# Side-chain swaps in a minibinder against a peroxiredoxin

The target was a peroxiredoxin family protein from Intrasporangiaceae, possibly just one domain of it. Its binding site combined an exposed β-strand edge, the following loop and a neighbouring helix.

Target sequence: MLPNGSPFPQLSLPTPGGDELVLPAATQGGYAVVLVYRGAWCPYCVGQLRSFATRHDLLMAENITTVALSADSRATARQTVQDLHIPFAVGCEADVPKVAKALECYTDPDMTFFQSSGFVLDTDGNIMLSLYSSGPIGRLGPADVSGFVNRRRDKNGATAS

Starting binder, 63 residues: MEIIIIFQSDIDKEDFKRLMKMVNRFKKEYLEAAKKEGNEKGKLYIFVKQEGDKDTVTLIFKN

Backbone model:
């Protein structure tokens, strides 16, 4: 597991739109949630992505950027973005052995896809909350992320005053 | 499911309440998925640390 409070690893992945998703740089200046998902074939992952897509405007109003990534092909990831109306960046074609080693997340036995993981980053790109799953069950929801970030902000405001 | 919470520091009441809401949500989602996946013996480990204003949480689902 990555140490709490440590910087999120630098990663670069293609996106269906042709832009590169570069982490943690793409979320600099705000809070972020990075969703590592199993693939479009996983109904739990589709449900997670749909929930974050639905809550995206509310999260953005709280200065929380969502990004997601998987090993799905560019074509599959494009279809997922279109089907779910995902308004945030989705990295695709991830090198599972390399990325899973960097994130210390679980995979399938053949290292062809990630098991679900999630990371909430502070405004400097350091990890505040992490979730790792060894199988199909266990993932962040948008309310979990919003609640955690808003509590962190309340503490920072109280200390600053 | 077995839920194991390890407090690596003191935690204030408000943060504890928020943690328990998160735990309850995961418990409900796990029970629903466990019927489909046939995995009723999963564990959730939660590590909680507060250092001044910096709260960190790690959750590990062992399916």
């Amino acid at each position: 597991m990555l140490p709490n409070g440590s910087p999120f690893p630098q990663l670069s992945l293609p996106t269906p739109g042709g832009d590169e998703l570069v982490l943690p740089a793409a979320t600099q200046g705000g809070y972020a949630v990075v969703l590592v998902y199993r693939g479009a074939w996983c109904p739990y992952c589709v449900g997670q992505l749909r929930s974050f897509a639905t809550r995206h405007d509310l999260l953005m109003a709280e200065n929380i950027t969502t990004v997601a990534l998987s090993a799905d092909s560019r074509a599959t990831a494009r279809q997922t973005v279109q089907d779910l109306h995902i308004p945030f960046a989705v990295g695709c074609e991830a090198d599972v052995p390399k990325v899973a080693k960097a994130l210390e997340c679980y995979t399938d036995p053949d290292m062809t896809f990630f098991q679900s993981s999630g990371f909430v980053l502070d405004t400097d790109g350091n990890i505040m909350l992490s979730l790792y799953s060894s199988g199909p069950i266990g993932r962040l929801g948008p309310a979990d992320v919003s609640g955690f970030v808003n509590r962190r902000r309340d503490k920072n405001g109280a200390t600053a005053s | 499911m077995e839920i194991i919470i390890i407090f690596q520091s003191d935690i204030d009441k408000e943060d504890f309440k928020r943690l328990m809401k998160m735990v309850n949500r995961f418990k409900k989602e796990y029970l629903e998925a466990a019927k489909k996946e046939g995995n009723e013996k999963g564990k959730l480990y939660i590590f909680v640390k507060q250092e001044g204003d910096k709260d960190t949480v790690t959750l590990i689902f062992k399916n």

The binder's third strand paired with the target's edge at M128–S134. Its first helix lay against target L131, I137 and D144, and its aspartates met target R151 and K155.

All structures and outcomes here are model predictions, with no experimental test behind them. Each round changed the incumbent, the top design at that point.

## Round 1: D55→N and K62→R

On the binder's strand, D55 touched target F148 and R152 and salt-bridged K155, while K62 grazed Y106 and S134. The prediction flagged a possible no-op for affinity, so the incumbent stayed. The binder docked differently, and neither new residue held a lasting contact.

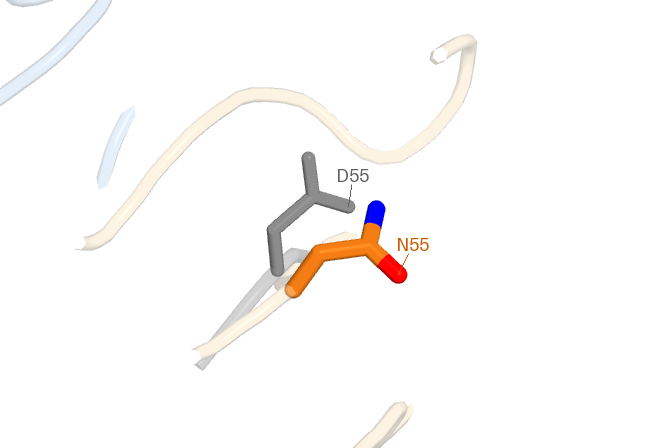
D55→N, with the old binder overlaid on the new pose and no target residue near enough to draw; close-ups show old side chains gray, new ones orange and target residues blue. These views use one predicted model apiece and draw its polar contacts as dashes; the description keeps to bonds found in a majority of the models.

## Round 2: F26→E and E29→D

In the binder's helix, F26 rested on target L131 and E29 brushed R139. Against the target, this form was predicted to perform on a par with the incumbent, which remained. E26 put a like charge near target D144 and D29 made no stable contact. The contacts don't explain why this was tolerated.

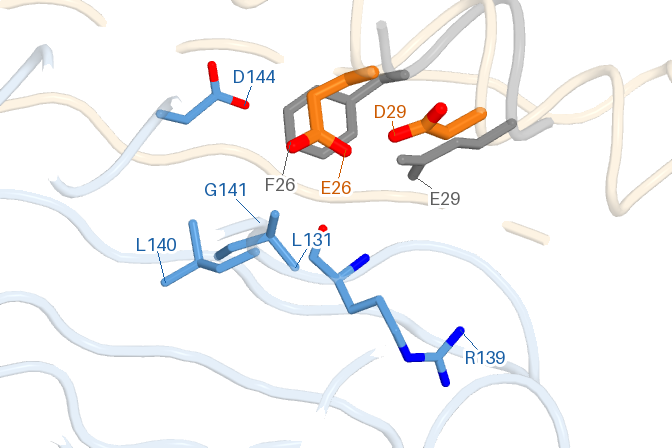
F26→E and E29→D near target L131, R139 and D144.

## Round 3: R25→M

Binder helix residue R25 salt-bridged target D144. With methionine there, the binder matched the incumbent in modelled binding and was not kept. M25 still lay against D144, suggesting the charge pair was dispensable.

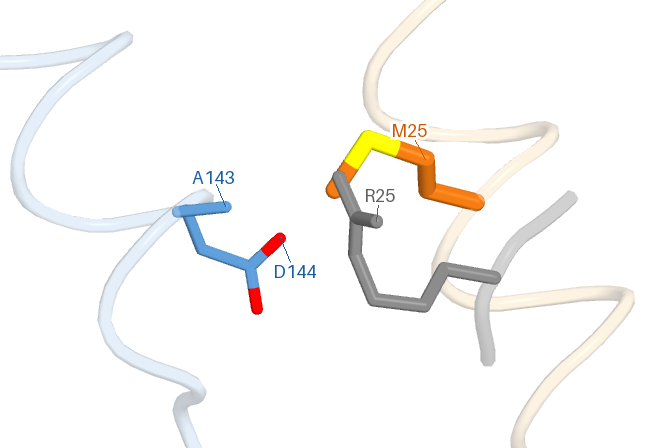
R25→M beside target A143 and D144.

## Round 4: R18→Y and F61→M

Binder helix residue R18 leaned on target R151. Strand residue F61 paired with Y132 and S134 and touched L131, S133 and G138. The bottom line was improved predicted binding, making this the incumbent.

Y18 hydrogen-bonded to the target backbone at D144 and F148 and touched G147. M61 kept the pairing and added I137, perhaps because a flexible chain fitted the loop better. Neither swap could be credited separately.

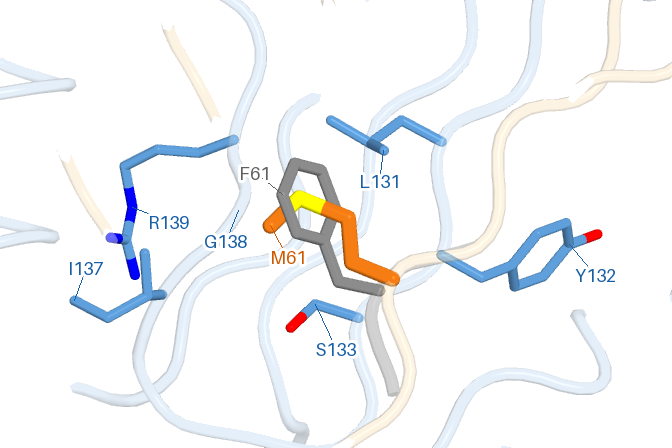
F61→M among target L131, S133, I137 and G138.

## Round 5: M61→R

Binder M61 sat among target L131, S133, I137 and G138. Versus the incumbent, the variant was expected to bind far more weakly, and it was dropped. The binder docked differently and R61 held no lasting contact. This largely nonpolar patch probably could not accommodate a charge.

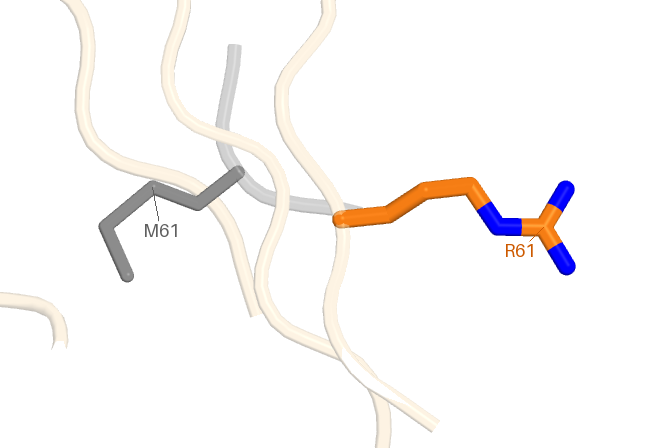
M61→R, with the old binder overlaid on the new pose and no target residue near enough to draw.

## Round 6: D55→H and V57→I

Binder D55 made a backbone hydrogen bond with target R152. V57 paired with M128 and S130 and touched L129 and F148. The model flagged a possible affinity gain, and both swaps entered the incumbent.

The strand slid by two residues. H55 took over the pairing with target M128 and S130, touched F148 and hydrogen-bonded to R152. I57 now paired with S130 and Y132 and lay against L131. The new register may have seated the side chains better, though the two swaps were not separated.

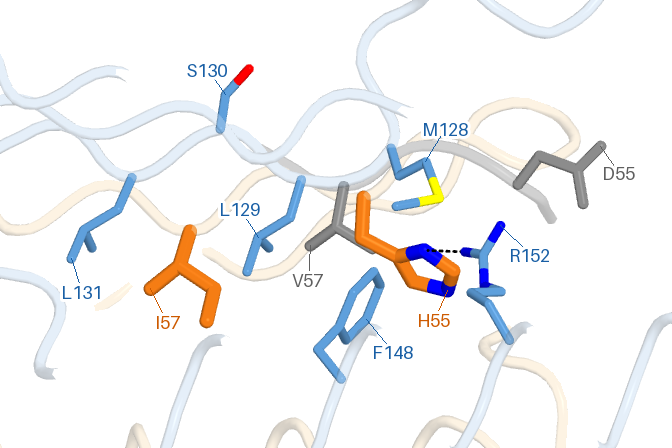
D55→H and V57→I by target M128–L131, F148 and R152, with the old binder overlaid on the new pose.

## Round 7: D12→E

Binder loop residue D12 salt-bridged target K155. The glutamate form performed level with the incumbent in the prediction and was set aside. E12 made the same bridge, so the extra length apparently added nothing.

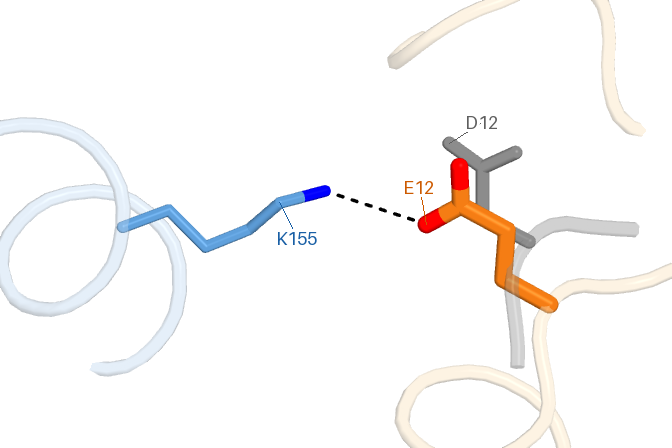
D12→E beside target K155.

## Round 8: F26→V and I57→M

Binder F26 covered target L131 and G138, while I57 paired with the target strand and also touched L131. This binder fell far short of the incumbent in computed binding and was discarded.

The binder moved, V26 only grazed the target, and M57 lost its hold. Giving up a β-branched, strand-favouring residue while shrinking its partner over L131 may have loosened the centre of the interface.

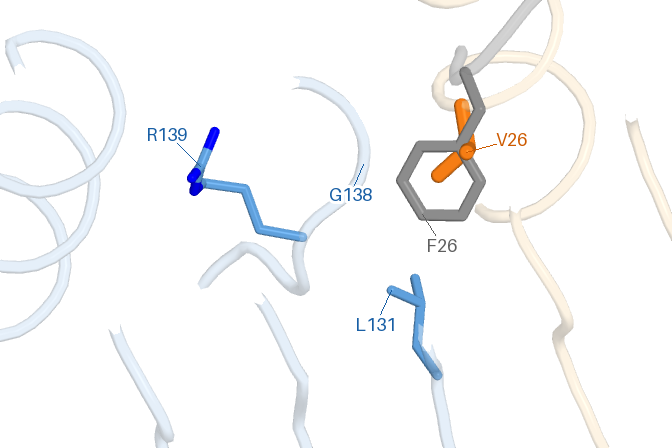
F26→V near target L131, G138 and R139.

## Round 9: E29→K and D53→K

Binder E29 skimmed target I137 and G138, and loop residue D53 made a backbone hydrogen bond with R152. Predicted binding came out unaffected, and the incumbent stood. K29 remained marginal, while K53 kept that bond and reached target L2. Both positions seemed peripheral enough to tolerate charge reversal.

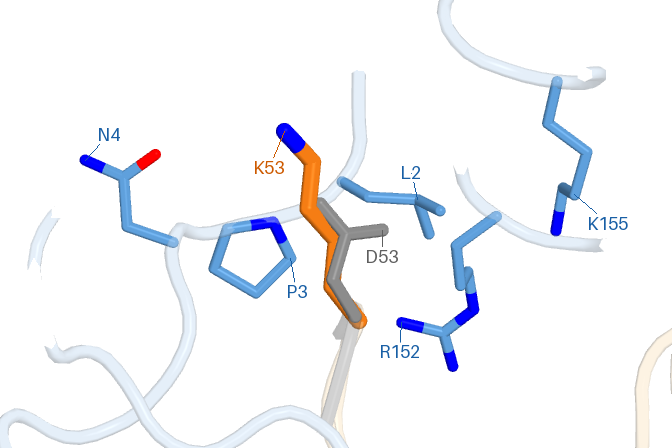
D53→K near target L2, R152 and K155.

## Round 10: M22→A and L59→Y

Binder helix residue M22 touched target L129 and D144. L59 paired with Y132 and S134 and contacted S133 and I137. Next to the incumbent, the variant was predicted to bind more weakly, so it was dropped.

A22 hardly reached D144, and Y59 kept the pairing but traded I137 for G138. Either loss of nonpolar contact could have been responsible.

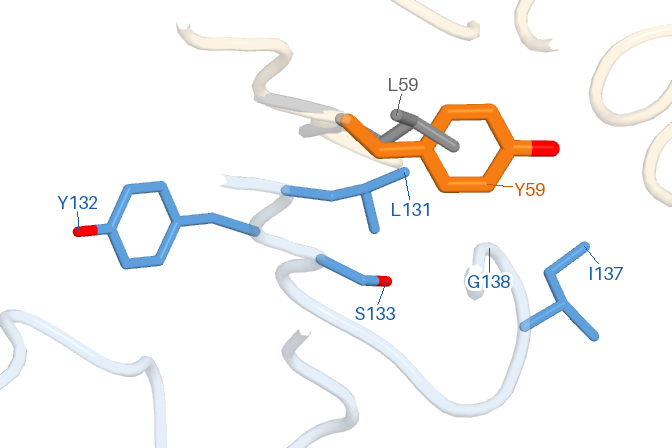
L59→Y near target S133, I137 and G138.

## Round 11: D12→N

Binder D12 still formed its salt bridge with target K155. This swap was flagged as possibly neutral for predicted affinity and was not adopted. N12 lost the bridge and just brushed R151, suggesting this outlying charge mattered little.

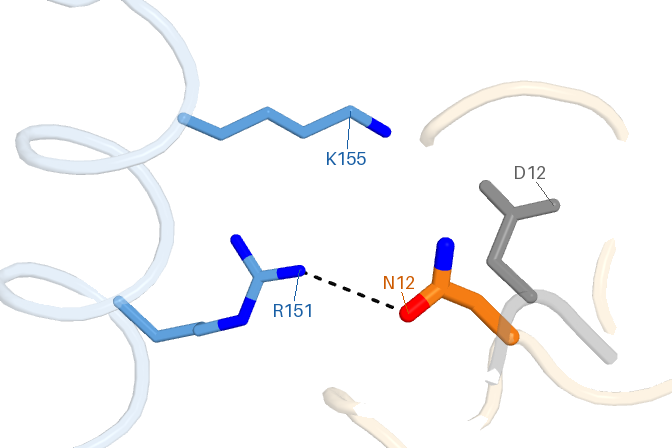
D12→N near target R151 and K155.

## Round 12: F26→L

Binder F26 lay over target L131 and G138. The leucine form was computed to perform about as well as the incumbent, which stayed. L26 kept both contacts, so an aromatic ring appeared unnecessary.

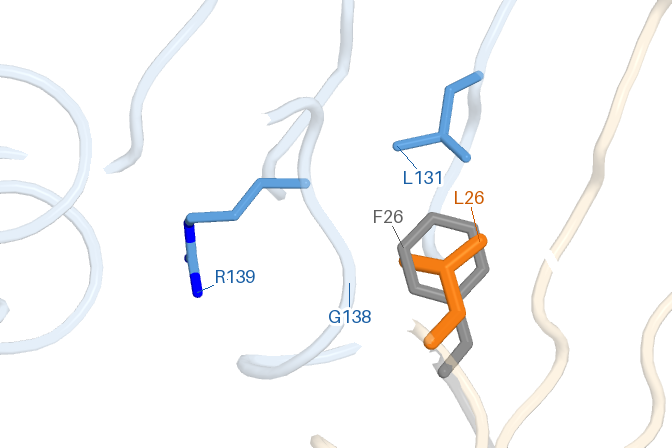
F26→L by target L131, G138 and R139.

## Round 13: Y18→R

In the incumbent's pose, binder Y18 touched only target G147. With its original arginine restored, the binder outperformed the incumbent in modelled binding and replaced it.

R18 hydrogen-bonded to the backbone of target G147 and lay along F148 and R151, while binder M22 moved from L129 to F148. Arginine's long chain and polar tip probably suited the target helix better in the shifted pose.

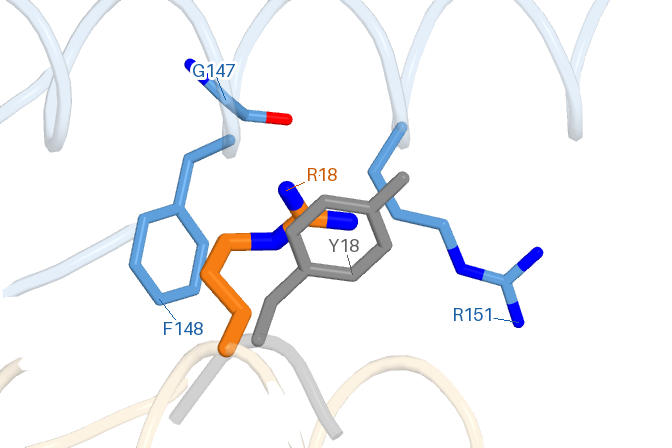
Y18→R against target G147, F148 and R151.

## Round 14: M22→H and D53→E

Binder M22 contacted target D144 and F148, and D53 now salt-bridged K155. The upshot was much poorer predicted binding, so the incumbent held.

E53 kept the bridge. H22 hydrogen-bonded to target D144 but lost F148, and binder I57 lost L129. A polar ring in this hydrophobic cluster was the likelier cause, although it was not tested alone.

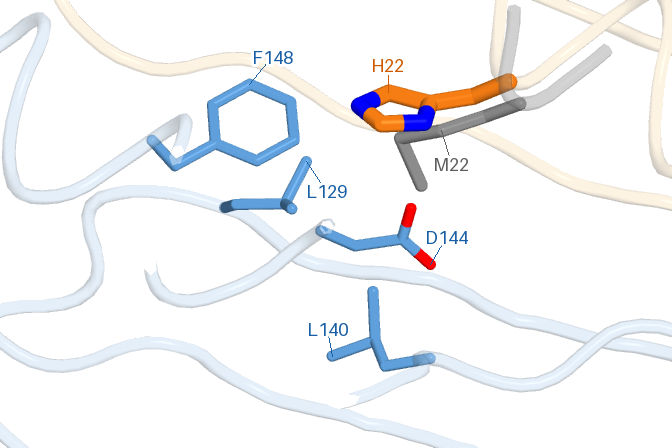
M22→H among target L129, L140, D144 and F148.

## Round 15: H55→N and M61→E

Binder H55 paired with target M128 and S130 and touched F148. M61 lay along the loop at G135–I137. Compared with the incumbent, the variant was expected to bind more weakly and was rejected.

N55 kept the pairing but exchanged F148 for L129. E61 retained only a backbone hydrogen bond with S134. Lost nonpolar contact at either end of the strand could explain the decline.

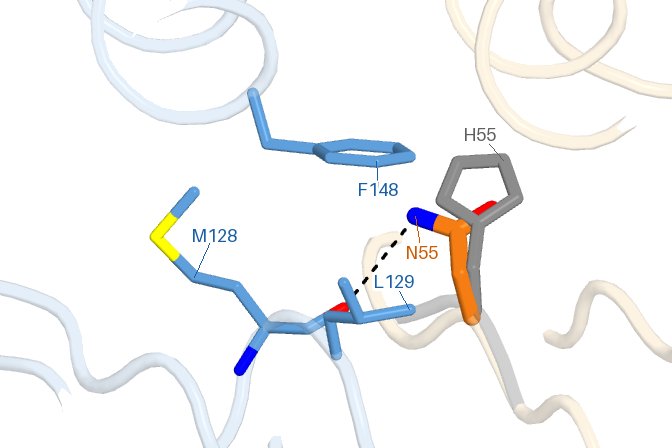
H55→N near target M128, L129 and F148.

## Round 16: A33→D and L59→R

Binder helix residue A33 lightly touched target Y44 and I137, while L59 paired with Y132 and S134 and contacted S133 and I137. The model flagged a possible large affinity loss, and the incumbent stayed.

The binder shifted, D33 hydrogen-bonded to Y44, and R59 lost all stable contact. Placing charges beside nonpolar I137 plausibly disrupted the strand pairing.

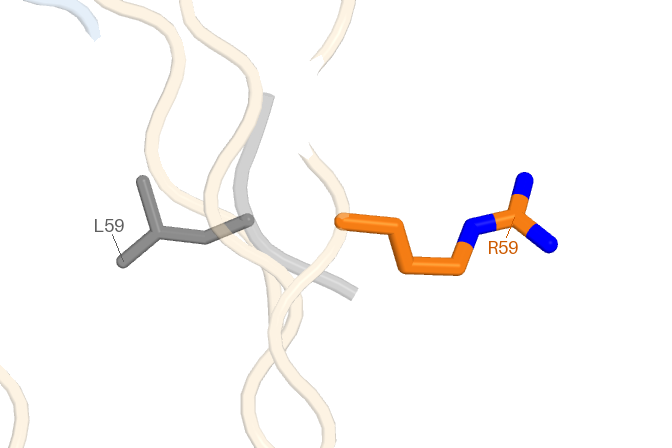
L59→R, with the old binder overlaid on the new pose and no target residue near enough to draw.

## The final design

The best design came from round 13. It carried D55→H, V57→I and F61→M, with position 18 back to arginine. It was predicted to bind far better than the start, with a confidently modelled interface.

Final sequence: MEIIIIFQSDIDKEDFKRLMKMVNRFKKEYLEAAKKEGNEKGKLYIFVKQEGDKHTITLIMKN

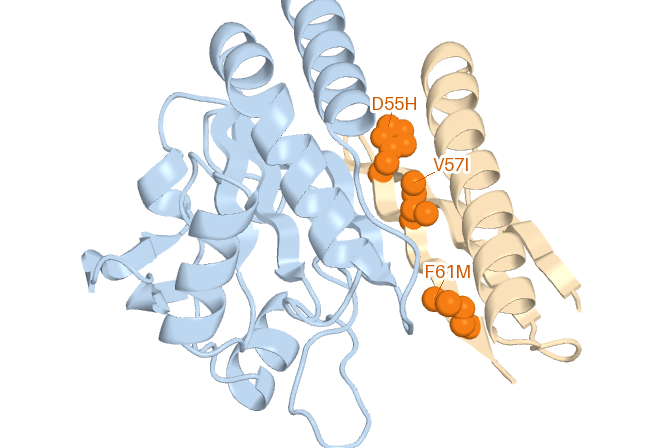
The final complex, with the target pale blue, the binder pale orange and side chains that differ from the start as orange spheres.

## What this target wants

The predictions favoured a binder strand paired with target M128–S134 through positions 55, 57 and 59. The preferred set was histidine at 55 against target F148, isoleucine at 57 over L129 and L131, and leucine at 59 and methionine at 61 beside I137.

On the binder's helix, they favoured arginine at 18 along target G147, F148 and R151, and methionine at 22 against F148. Phenylalanine or leucine served at 26 over L131. Charges at 12, 25, 29 and 53 appeared negotiable.

The clearest thing to avoid was arginine at 61. Paired swaps also argued, less directly, against glutamate at 61, arginine or tyrosine at 59, alanine or histidine at 22, and valine at 26 combined with methionine at 57.